Swapping residues in an antibody against a DUF1636 protein

A glutamate on one of the target's helices is the landmark of this site, held by an antibody between hydrophobic side chains and a hydrogen-bonding serine. The target is a DUF1636 domain-containing protein from Rhodobacterales, and the binder is an antibody Fv. All structures and outcomes here come from computation, and none has been measured.

Target sequence: MTNTPELRLLVCSTCRRECGSALEEAARVQVALAAAGIMAQVGEFACFGGCETPISIAVQAEGRASYVFSDLPPDWPEGDIAAFCRLYLDTPAGWIEDARPAGEIRFHLRARVPSLTKCD

Starting antibody: VH: EVQLVESGGGLIQPGGSLRLSCSASEFTIRDYFMTWVRQAPGKGLEWVSIILRSGRTYYADSVKGRFSISRDDSRNTLYLQMNSLRAEDTAVYYCARAQFDSFSKYLTMYLDIWGQGTMVTVSS VL: QSALTQPPSASGSPGQSVTISCTGTRSNIGGYNYVSWYQQHPGKAPKLIISEDSKRPSGVPARFSGSKSGNRASLTVSGLQTEDEADYYCSSYNPSSLSAVFGTGTKVTVL

The predicted pose of the binder on its target:
């Protein structure tokens, strides 16, 4: 068993919420990722620049694309996030072209940025 | 003073039910993750259940489906409903306040305030 | 689920130092998880004495110190006093269930 995370998931700590908190959302998704057998580093991060469309999360891993989702509902389904993360890890370079297996999360994609690696 | 006081323990037959209460003083339980931890006589500490600020709940596998954690924000009181009790549930039950934090690099949890406990004995 | 391993007992004379080990796996103690320590006198509730590997809460004497290296955490009680006779438990966070995993406990005896 490796103690090295396969991906990092960040919950925006400054996004406006009527109730709950980013820390609690991070706790929920960490449980869901562990249940899916995914070793993830889950935490908070200030401001992804999506203040008009709260709530935001980001997913990244070394050598893979980075994804930002926004406009997530307050009780966003951590199960859909876990399904996305499984697809992300199973996809070369994390560049997902068909996100239907990840359910509703696909409608919340705000940004997808290629990995720094590659070229040459 | 910041304090937690448990009540509701007692002697019960296997298959019976009990509800434990935990009253909080000088802090609001809704603002924290709240937990139950138990300790069988002469044994170590075992986590039982947690309720998040949002009301989401999680349980140890040994009690899942039989125990239910809840709270009443207007009474500032935490509850543990224990059904289908078994002899191995015999323990002192503590309620505890959890500090849950993403300080530094990783999520962490520790229990900073504990009640004095209430004894539950499950015996024929 | 899986307990953290502690020696069942440790002892020392007043004024000496006692160190208690807490051994886990890379997934529960390694460099990615924080350890807390609890003191429990007979018939009393546990009390937090160390959080986040080495942080002392207000009111905990400076003679209690904690450290962590690899899969092993340690609690040291220096300048041992008779009131330090108690059971000591380490604990780590288990993200799979939002739970605390407790060590097996160490009884400290002051000779």
């Amino acid at each position: 068993m490796t103690n090295t995370p396969e991906l990092r998931l960040l919950v925006c700590s400054t996004c406006r919420r009527e109730c709950g908190s980013a820390l609690e959302e991070a706790a929920r998704v960490q449980v869901a990722l562990a249940a899916a057998g995914i070793m993830a580093q889950v935490g908070e991060f200030a401001c992804f620049g999506g203040c008009e469309t709260p709530i935001s999360i980001a997913v990244q891993a070394e050598g893979r694309a980075s994804y930002v989702f926004s406009d997530l509902p307050p009780d966003w389904p951590e199960g859909d996030i876990a399904a996305f993360c499984r697809l992300y890890l199973d996809t070369p370079a994390g560049w997902i072209e068909d996100a239907r297996p990840a359910g509703e999360i696909r409608f919340h994609l705000r940004a997808r940025v290629p990995s720094l690696t590659k070229c040459d | 003073e910041v304090q937690l006081v448990e009540s509701g323990g007692g002697l019960i037959q296997p298959g019976g039910s009990l509800r434990l209460s935990c009253s909080a003083s000088e802090f609001t339980i809704r603002d924290y993750f709240m937990t139950w931890v138990r300790q069988a006589p002469g044994k170590g500490l075992e986590w039982v259940s947690i309720i998040l600020r949002s009301g989401r709940t999680y349980y140890a596998d040994s009690v899942k489906g039989r125990f239910s954690i809840s709270r009443d924000d207007s009474r500032n009181t935490l509850y543990l409903q224990m059904n289908s009790l078994r002899a191995e549930d015999t323990a002192v039950y503590y309620c505890a306040r959890a500090q849950f934090d993403s300080f530094s690099k990783y999520l962490t949890m520790y229990l900073d305030i504990w009640g004095q406990g209430t004894m539950v004995t499950v015996s024929s | 689920q899986s307990a953290l391993t502690q020696p069942p007992s440790a002892s020392g004379s007043p004024g000496q130092s006692v160190t208690i080990s807490c051994t886990g796996t890379r997934s529960n103690i390694g460099g990615y998880n924080y350890v807390s320590w609890y003191q429990q006198h007979p018939g009393k509730a546990p009390k937090l004495i160390i959080s986040e590997d080495s942080k002392r809460p207000s009111g905990v004497p400076a003679r209690f110190s904690g450290s962590k290296s690899g899969n092993r955490a340690s609690l040291t009680v220096s300048g041992l006093q008779t009131e330090d006779e108690a059971d000591y438990y380490c604990s780590s966070y288990n993200p799979s269930s939002l739970s605390a995993v407790f060590g097996t406990g160490t009884k400290v005896t002051v000779l």

Residues are numbered sequentially along each chain, with no antibody numbering scheme. The glutamate is target E24, and its partners are heavy-chain F33, L52 and S54. CDR-H3 and CDR-L3 cover the same helix from target L23 to V31, CDR-H3 also reaches a strand at target Q41 and E44, and CDR-L1 meets target N3. Each candidate is made from the baseline, the best design so far, and compared with it.

What does light-chain P95I, in CDR-L3, do to the starting design?

Prediction: The candidate ranks worse. The proline rests against target Q30, whereas the isoleucine version cannot be placed reliably on the target. A side chain that branches next to the backbone may be awkward in these surroundings, but there are no dependable new contacts to confirm that. The swap is dropped.

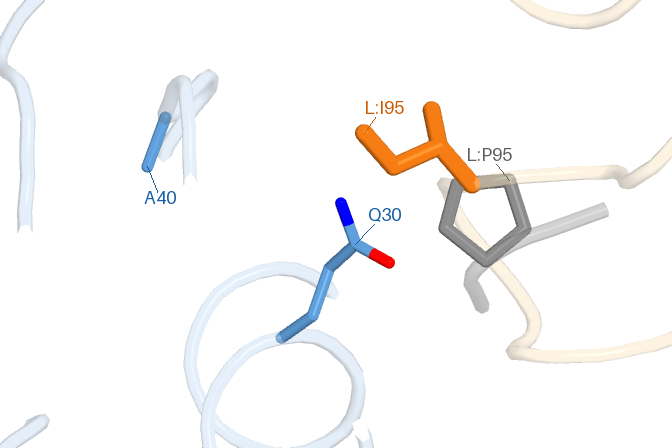
Light-chain P95I is overlaid on the earlier design's pose, with the old side chain in gray, the new one in orange, and target Q30 and A40 in blue. Each close-up shows one of several predicted models, with close polar atoms joined by dashes; the text follows the consensus of the predictions, so the two can differ.

How does heavy-chain K105P, in CDR-H3, fare?

Prediction: It is predicted to weaken binding. The lysine's backbone forms a hydrogen bond to target Q41, and with proline no trustworthy arrangement of the complex emerges. The loop may need a flexible, polar residue where it meets the target's strand. The lysine stays.

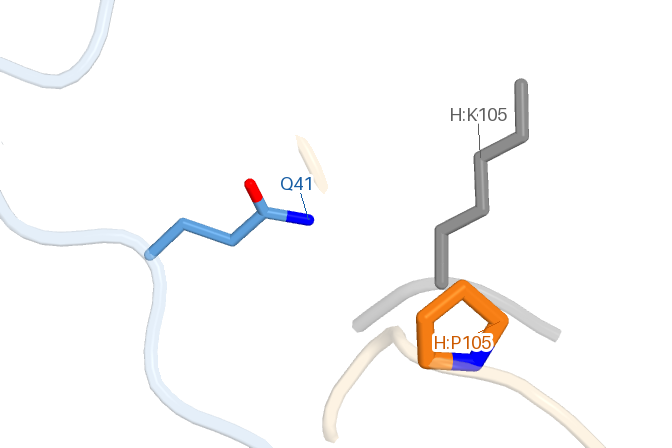
Heavy-chain K105P is superimposed on the earlier design's pose beside target Q41.

What follows from heavy-chain G55S, in CDR-H2?

Prediction: The ranking is about the same. Neither glycine nor serine keeps up a contact with the target. A hydrogen bond from light-chain Y93 to target Q30 disappears at no evident cost, which suggests that it contributes little. The baseline is unchanged.

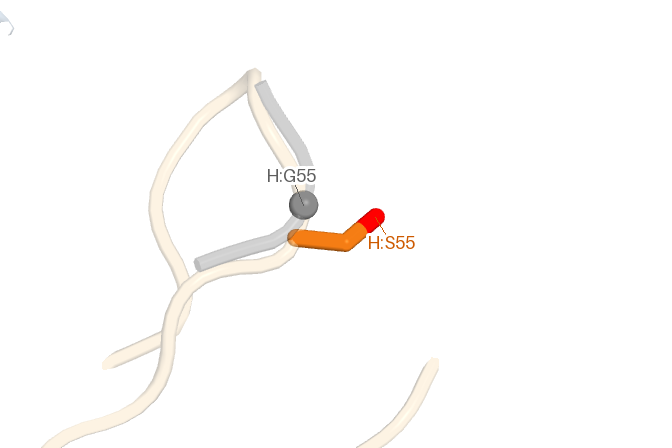
Heavy-chain G55S is shown with no target residue near enough to draw.

Where does light-chain S96I, in CDR-L3, stand against the baseline?

Prediction: It comes out behind. The serine only grazes target V31 and A34. A larger hydrophobic side chain could in principle pack against that pair, but the candidate's position on the target is uncertain. There may be too little room, or the loop may prefer a small polar residue. The serine is retained.

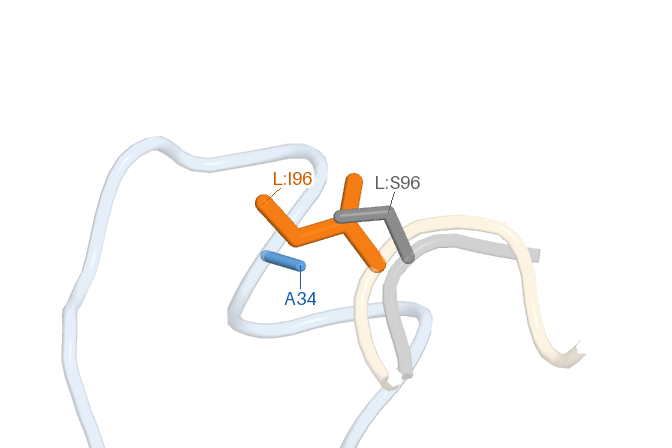
Light-chain S96I is laid over the earlier design's pose near target A34.

What happens with light-chain L98I, also in CDR-L3?

Prediction: The swap is predicted to strengthen binding. Leucine lies against target A27 and V31, and isoleucine keeps both while also reaching target R28. Elsewhere, heavy-chain L107 gains contact with target A27, and the hydrogen bond from light-chain Y93 to target Q30 is lost. The two side chains are equal in size and both hydrophobic, so the benefit probably comes from a shape that follows the helix more closely. This candidate becomes the baseline.

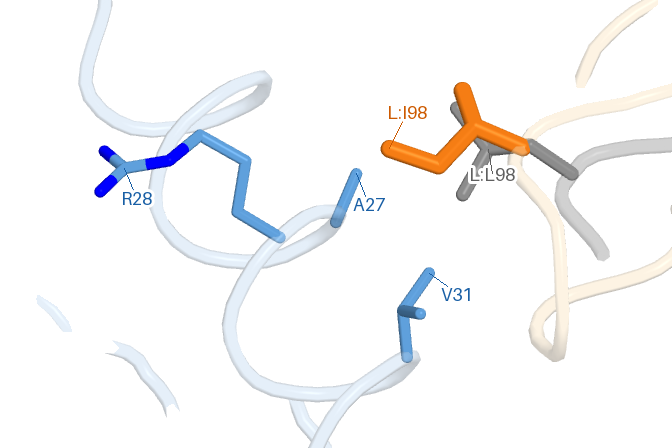
Light-chain L98I appears with target A27, R28 and V31.

How does the complex respond to heavy-chain L52R, in CDR-H2?

Prediction: The swap is predicted to destabilize the complex severely. Leucine sits against target E24, and the arginine version has no reliable placement. Opposite charges can pair, but only if there is space to line them up. The leucine probably provides a close-fitting wall beside the glutamate that a long, charged side chain cannot reproduce. It remains in the baseline.

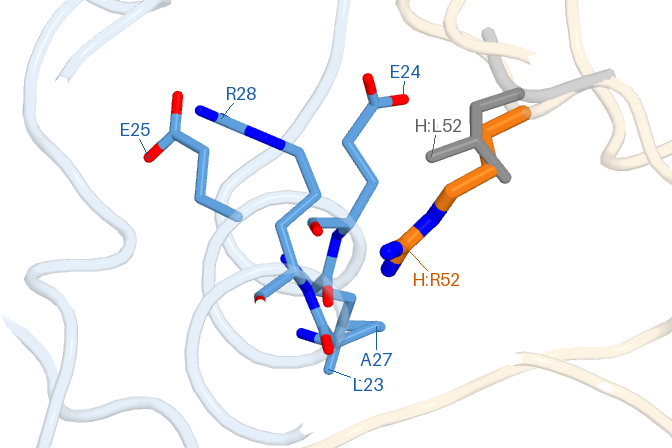
Heavy-chain L52R is overlaid on the earlier design's pose among target L23, E24, E25, A27 and R28.

What is the effect of light-chain P95H?

Prediction: The candidate comes out about level with the baseline. Histidine leans on target Q30 as proline does, although a backbone-to-backbone hydrogen bond that the baseline shows between this position and target V31 is gone. Proline's ring is apparently not essential to the loop. With no clear gain, the swap is not carried forward.

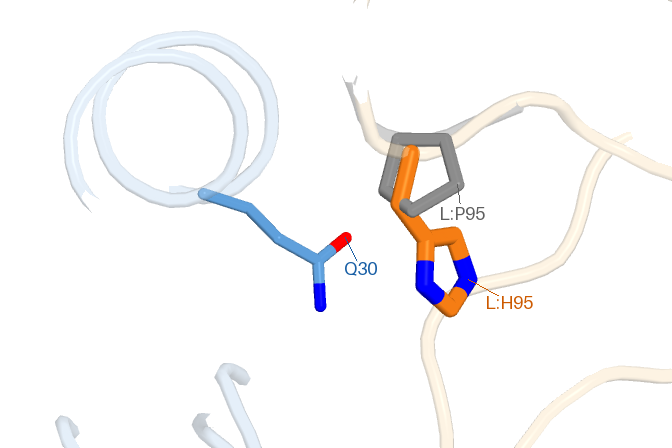
Light-chain P95H is shown next to target Q30.

How does heavy-chain L107T, in CDR-H3, compare?

Prediction: It ranks far worse. Leucine covers target A26, A27 and Q30, and with threonine the model cannot settle where the antibody sits. Alanines leave a low, nonpolar patch on a helix, which suits a large hydrophobic partner. Threonine is probably too short and too polar to fill it, and the leucine is kept.

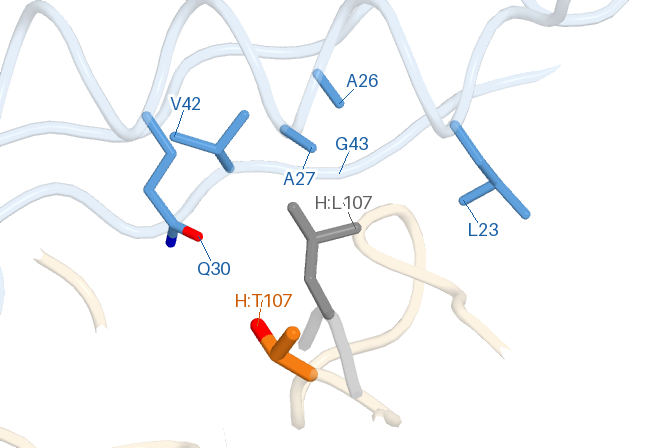
Heavy-chain L107T is superimposed on the earlier design's pose with target L23, A26, A27, Q30, V42 and G43.

What does heavy-chain K105I do?

Prediction: It is predicted to impair binding greatly. In this baseline the lysine only brushes target Q41 and V42, yet isoleucine leaves the complex without a dependable structure. Such light contacts do not explain so large a loss. Proline and isoleucine both remove the charge and restrict the backbone, so the lysine may matter through its charge or through the loop shape it allows. The baseline stands.

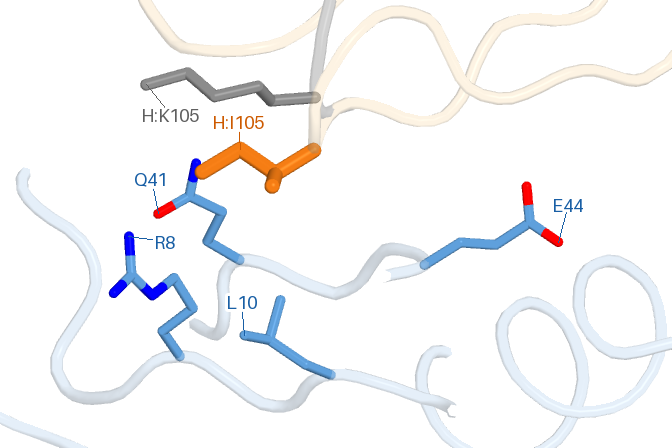
Heavy-chain K105I is drawn with target R8, L10, Q41 and E44.

What comes of light-chain R26S, in CDR-L1?

Prediction: Predicted binding is essentially unchanged. Arginine makes only glancing contact with target N3 in this baseline, and serine does the same. Neither length nor positive charge seems to count for much at this edge of the interface. The arginine stays.

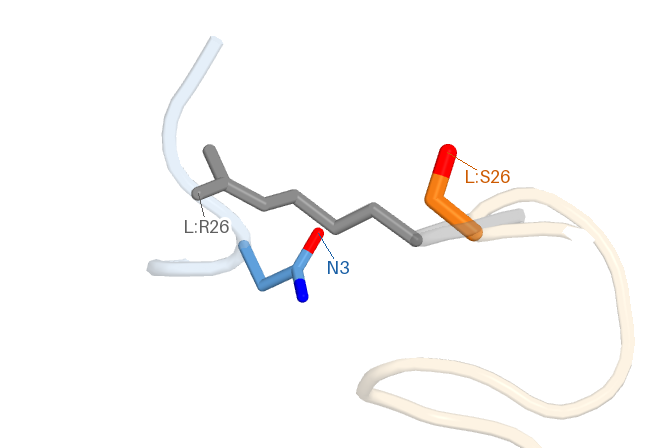
Light-chain R26S appears beside target N3.

Where does heavy-chain R56H, in CDR-H2, leave the design?

Prediction: The candidate comes out far ahead. The arginine presses against target R28, bringing two positive charges together, and its salt bridge to target E78 in the starting design is not seen in this baseline. Histidine keeps the contact with target R28 but is mostly uncharged at neutral pH, so relief from repulsion is the likely explanation. Heavy-chain Y58 also regains its contact with target V31. The swap joins light-chain L98I in the baseline.

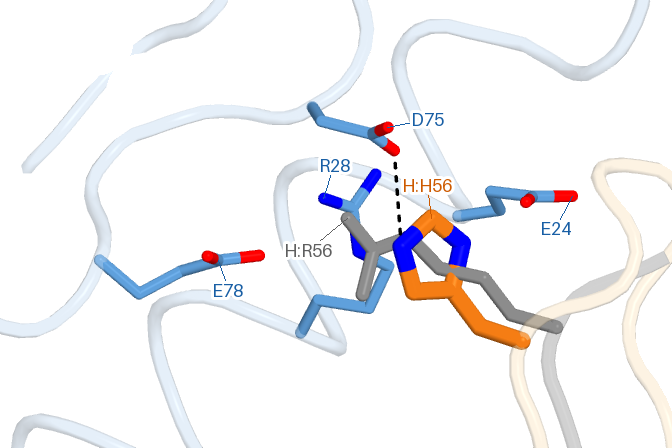
Heavy-chain R56H is shown with target E24, R28, D75 and E78.

How does light-chain P95I fare on this baseline?

Prediction: It is predicted to weaken binding sharply. Proline still rests on target Q30, and the isoleucine version again has no reliable position. Since histidine is tolerated here, bulk alone is an unlikely cause. Isoleucine's branching may sit poorly in this setting, though the contacts leave the question open. The candidate is set aside.

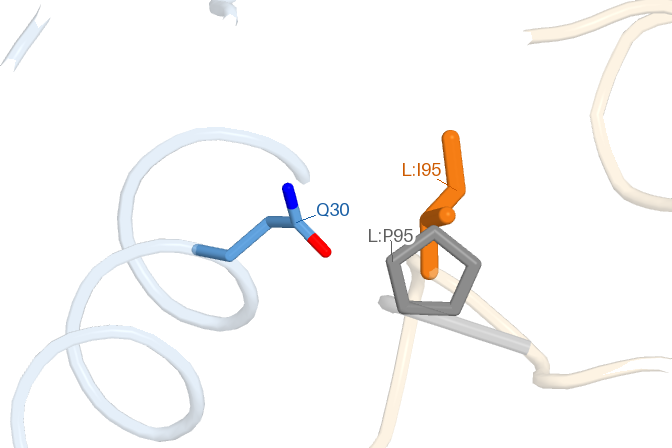
Light-chain P95I is drawn beside target Q30.

What happens with light-chain R26K?

Prediction: It ranks about the same. Arginine skims target N3 and T4, while lysine makes fuller contact with target N3. Arginine, serine and lysine thus perform alike, which suggests that the position asks little of its side chain. The baseline keeps arginine.

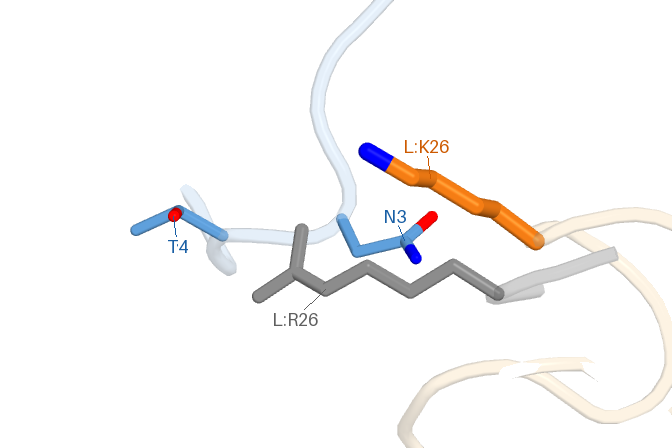
Light-chain R26K appears with target N3 and T4.

What is the effect of heavy-chain S102I, in CDR-H3?

Prediction: The swap is predicted to impair binding. Serine touches target L23, and isoleucine extends that contact to target A26 and A27, so the contacts alone do not account for the decline. A small polar residue may suit the loop better, and serine can form side-chain hydrogen bonds, as it does with target E44 in the starting design. The swap is dropped despite its extra packing.

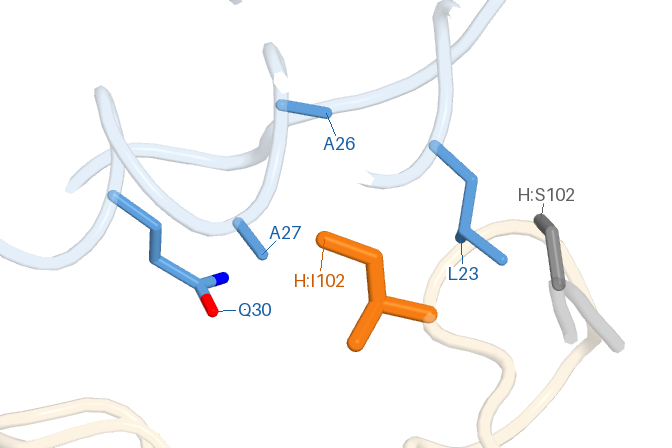
Heavy-chain S102I is shown with target L23, A26, A27 and Q30.

How does the complex respond to heavy-chain S54P, in CDR-H2?

Prediction: The swap is predicted to destabilize the complex greatly. Serine hydrogen-bonds to target E24 through both its backbone and its side chain. Proline lies against target C19, G20 and E24, but has neither a backbone NH nor a hydroxyl to offer the carboxylate. The backbone hydrogen bond from heavy-chain R53 to target E24 also goes, as does the contact of heavy-chain L107 with target V42. Depriving the glutamate of its donors probably costs much more than the new packing returns. The serine remains.

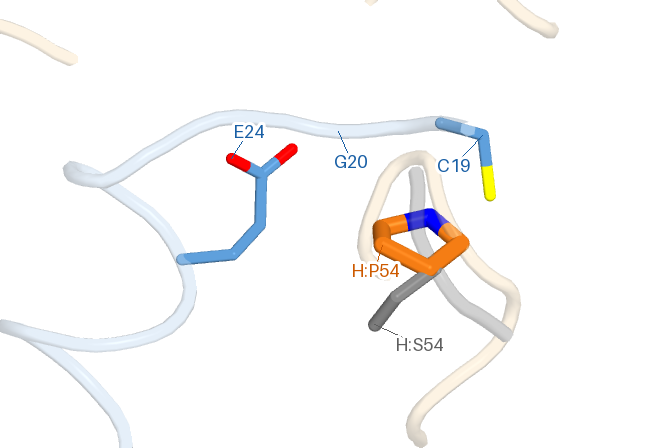
Heavy-chain S54P is drawn with target C19, G20 and E24.

What does heavy-chain D101T + light-chain P95I do, changing CDR-H3 and CDR-L3 together?

Prediction: The pair is predicted to improve binding. The aspartate only grazes target L23, and the threonine has no lasting target contact. The isoleucine keeps proline's contact with target Q30 and adds the hydrophobic target M39. Heavy-chain S102 gains a hydrogen bond to the backbone of target V42, the backbone of heavy-chain F103 bonds to target Q41, and heavy-chain R53 meets target S21. Heavy-chain Y58 loses its contact with target V31.

Light-chain P95I alone ranks far worse on the same baseline, so the outcome with isoleucine depends on the heavy-chain swap. Replacing the aspartate may let CDR-H3 settle along the target's strand in an arrangement that also accommodates the isoleucine. Heavy-chain D101T is never tested alone, so its separate effect is unknown. Both swaps are carried forward.

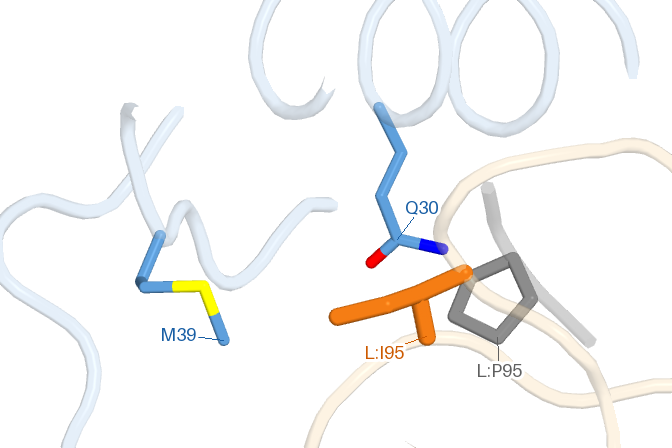
Light-chain P95I is shown with target Q30 and M39.

This last candidate is the best design overall and ranks far better than the start. It carries heavy-chain R56H + D101T and light-chain P95I + L98I.

Final antibody: VH: EVQLVESGGGLIQPGGSLRLSCSASEFTIRDYFMTWVRQAPGKGLEWVSIILRSGHTYYADSVKGRFSISRDDSRNTLYLQMNSLRAEDTAVYYCARAQFTSFSKYLTMYLDIWGQGTMVTVSS VL: QSALTQPPSASGSPGQSVTISCTGTRSNIGGYNYVSWYQQHPGKAPKLIISEDSKRPSGVPARFSGSKSGNRASLTVSGLQTEDEADYYCSSYNISSISAVFGTGTKVTVL

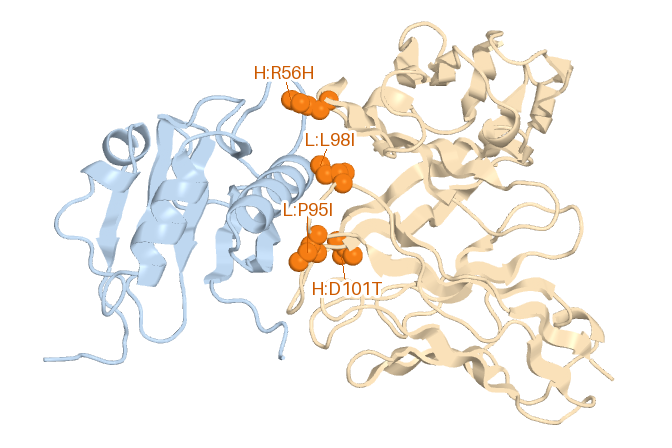
The whole final complex is shown with the target in pale blue, the binder in pale orange, and the side chains that differ from the start as orange spheres.

The final interface is modelled with confidence, and the predictions favor a binder that matches the chemistry along the target's helix. At target E24 they favor hydrogen-bond donors from heavy-chain S54, flanked by hydrophobic heavy-chain F33 and L52. Beside target R28 they favor a mostly neutral residue, heavy-chain H56. The nonpolar face formed by target L23, A26, A27 and V31 is covered by heavy-chain F100 and L107 and by light-chain I98, where isoleucine is preferred to leucine.

Along the strand at target Q41 and V42, the favored design makes hydrogen bonds through the small heavy-chain S102 and the backbone of heavy-chain F103, keeps heavy-chain K105, and lays aromatic heavy-chain Y106 across target P5, M39, A40 and Q41. Light-chain G31, Y32 and N33 hold target N3, while light-chain position 26 accepts each polar side chain tried. Light-chain I95 is favored only together with heavy-chain T101.

The predictions argue against a positive charge facing target R28, arginine at heavy-chain position 52, proline at heavy-chain position 54, and a short polar residue at heavy-chain position 107. They also disfavor isoleucine at heavy-chain position 102 or light-chain position 96, and either proline or isoleucine at heavy-chain position 105. Overall, they reward matched shape, compatible charge and intact hydrogen bonds to the glutamate more consistently than added hydrophobic bulk.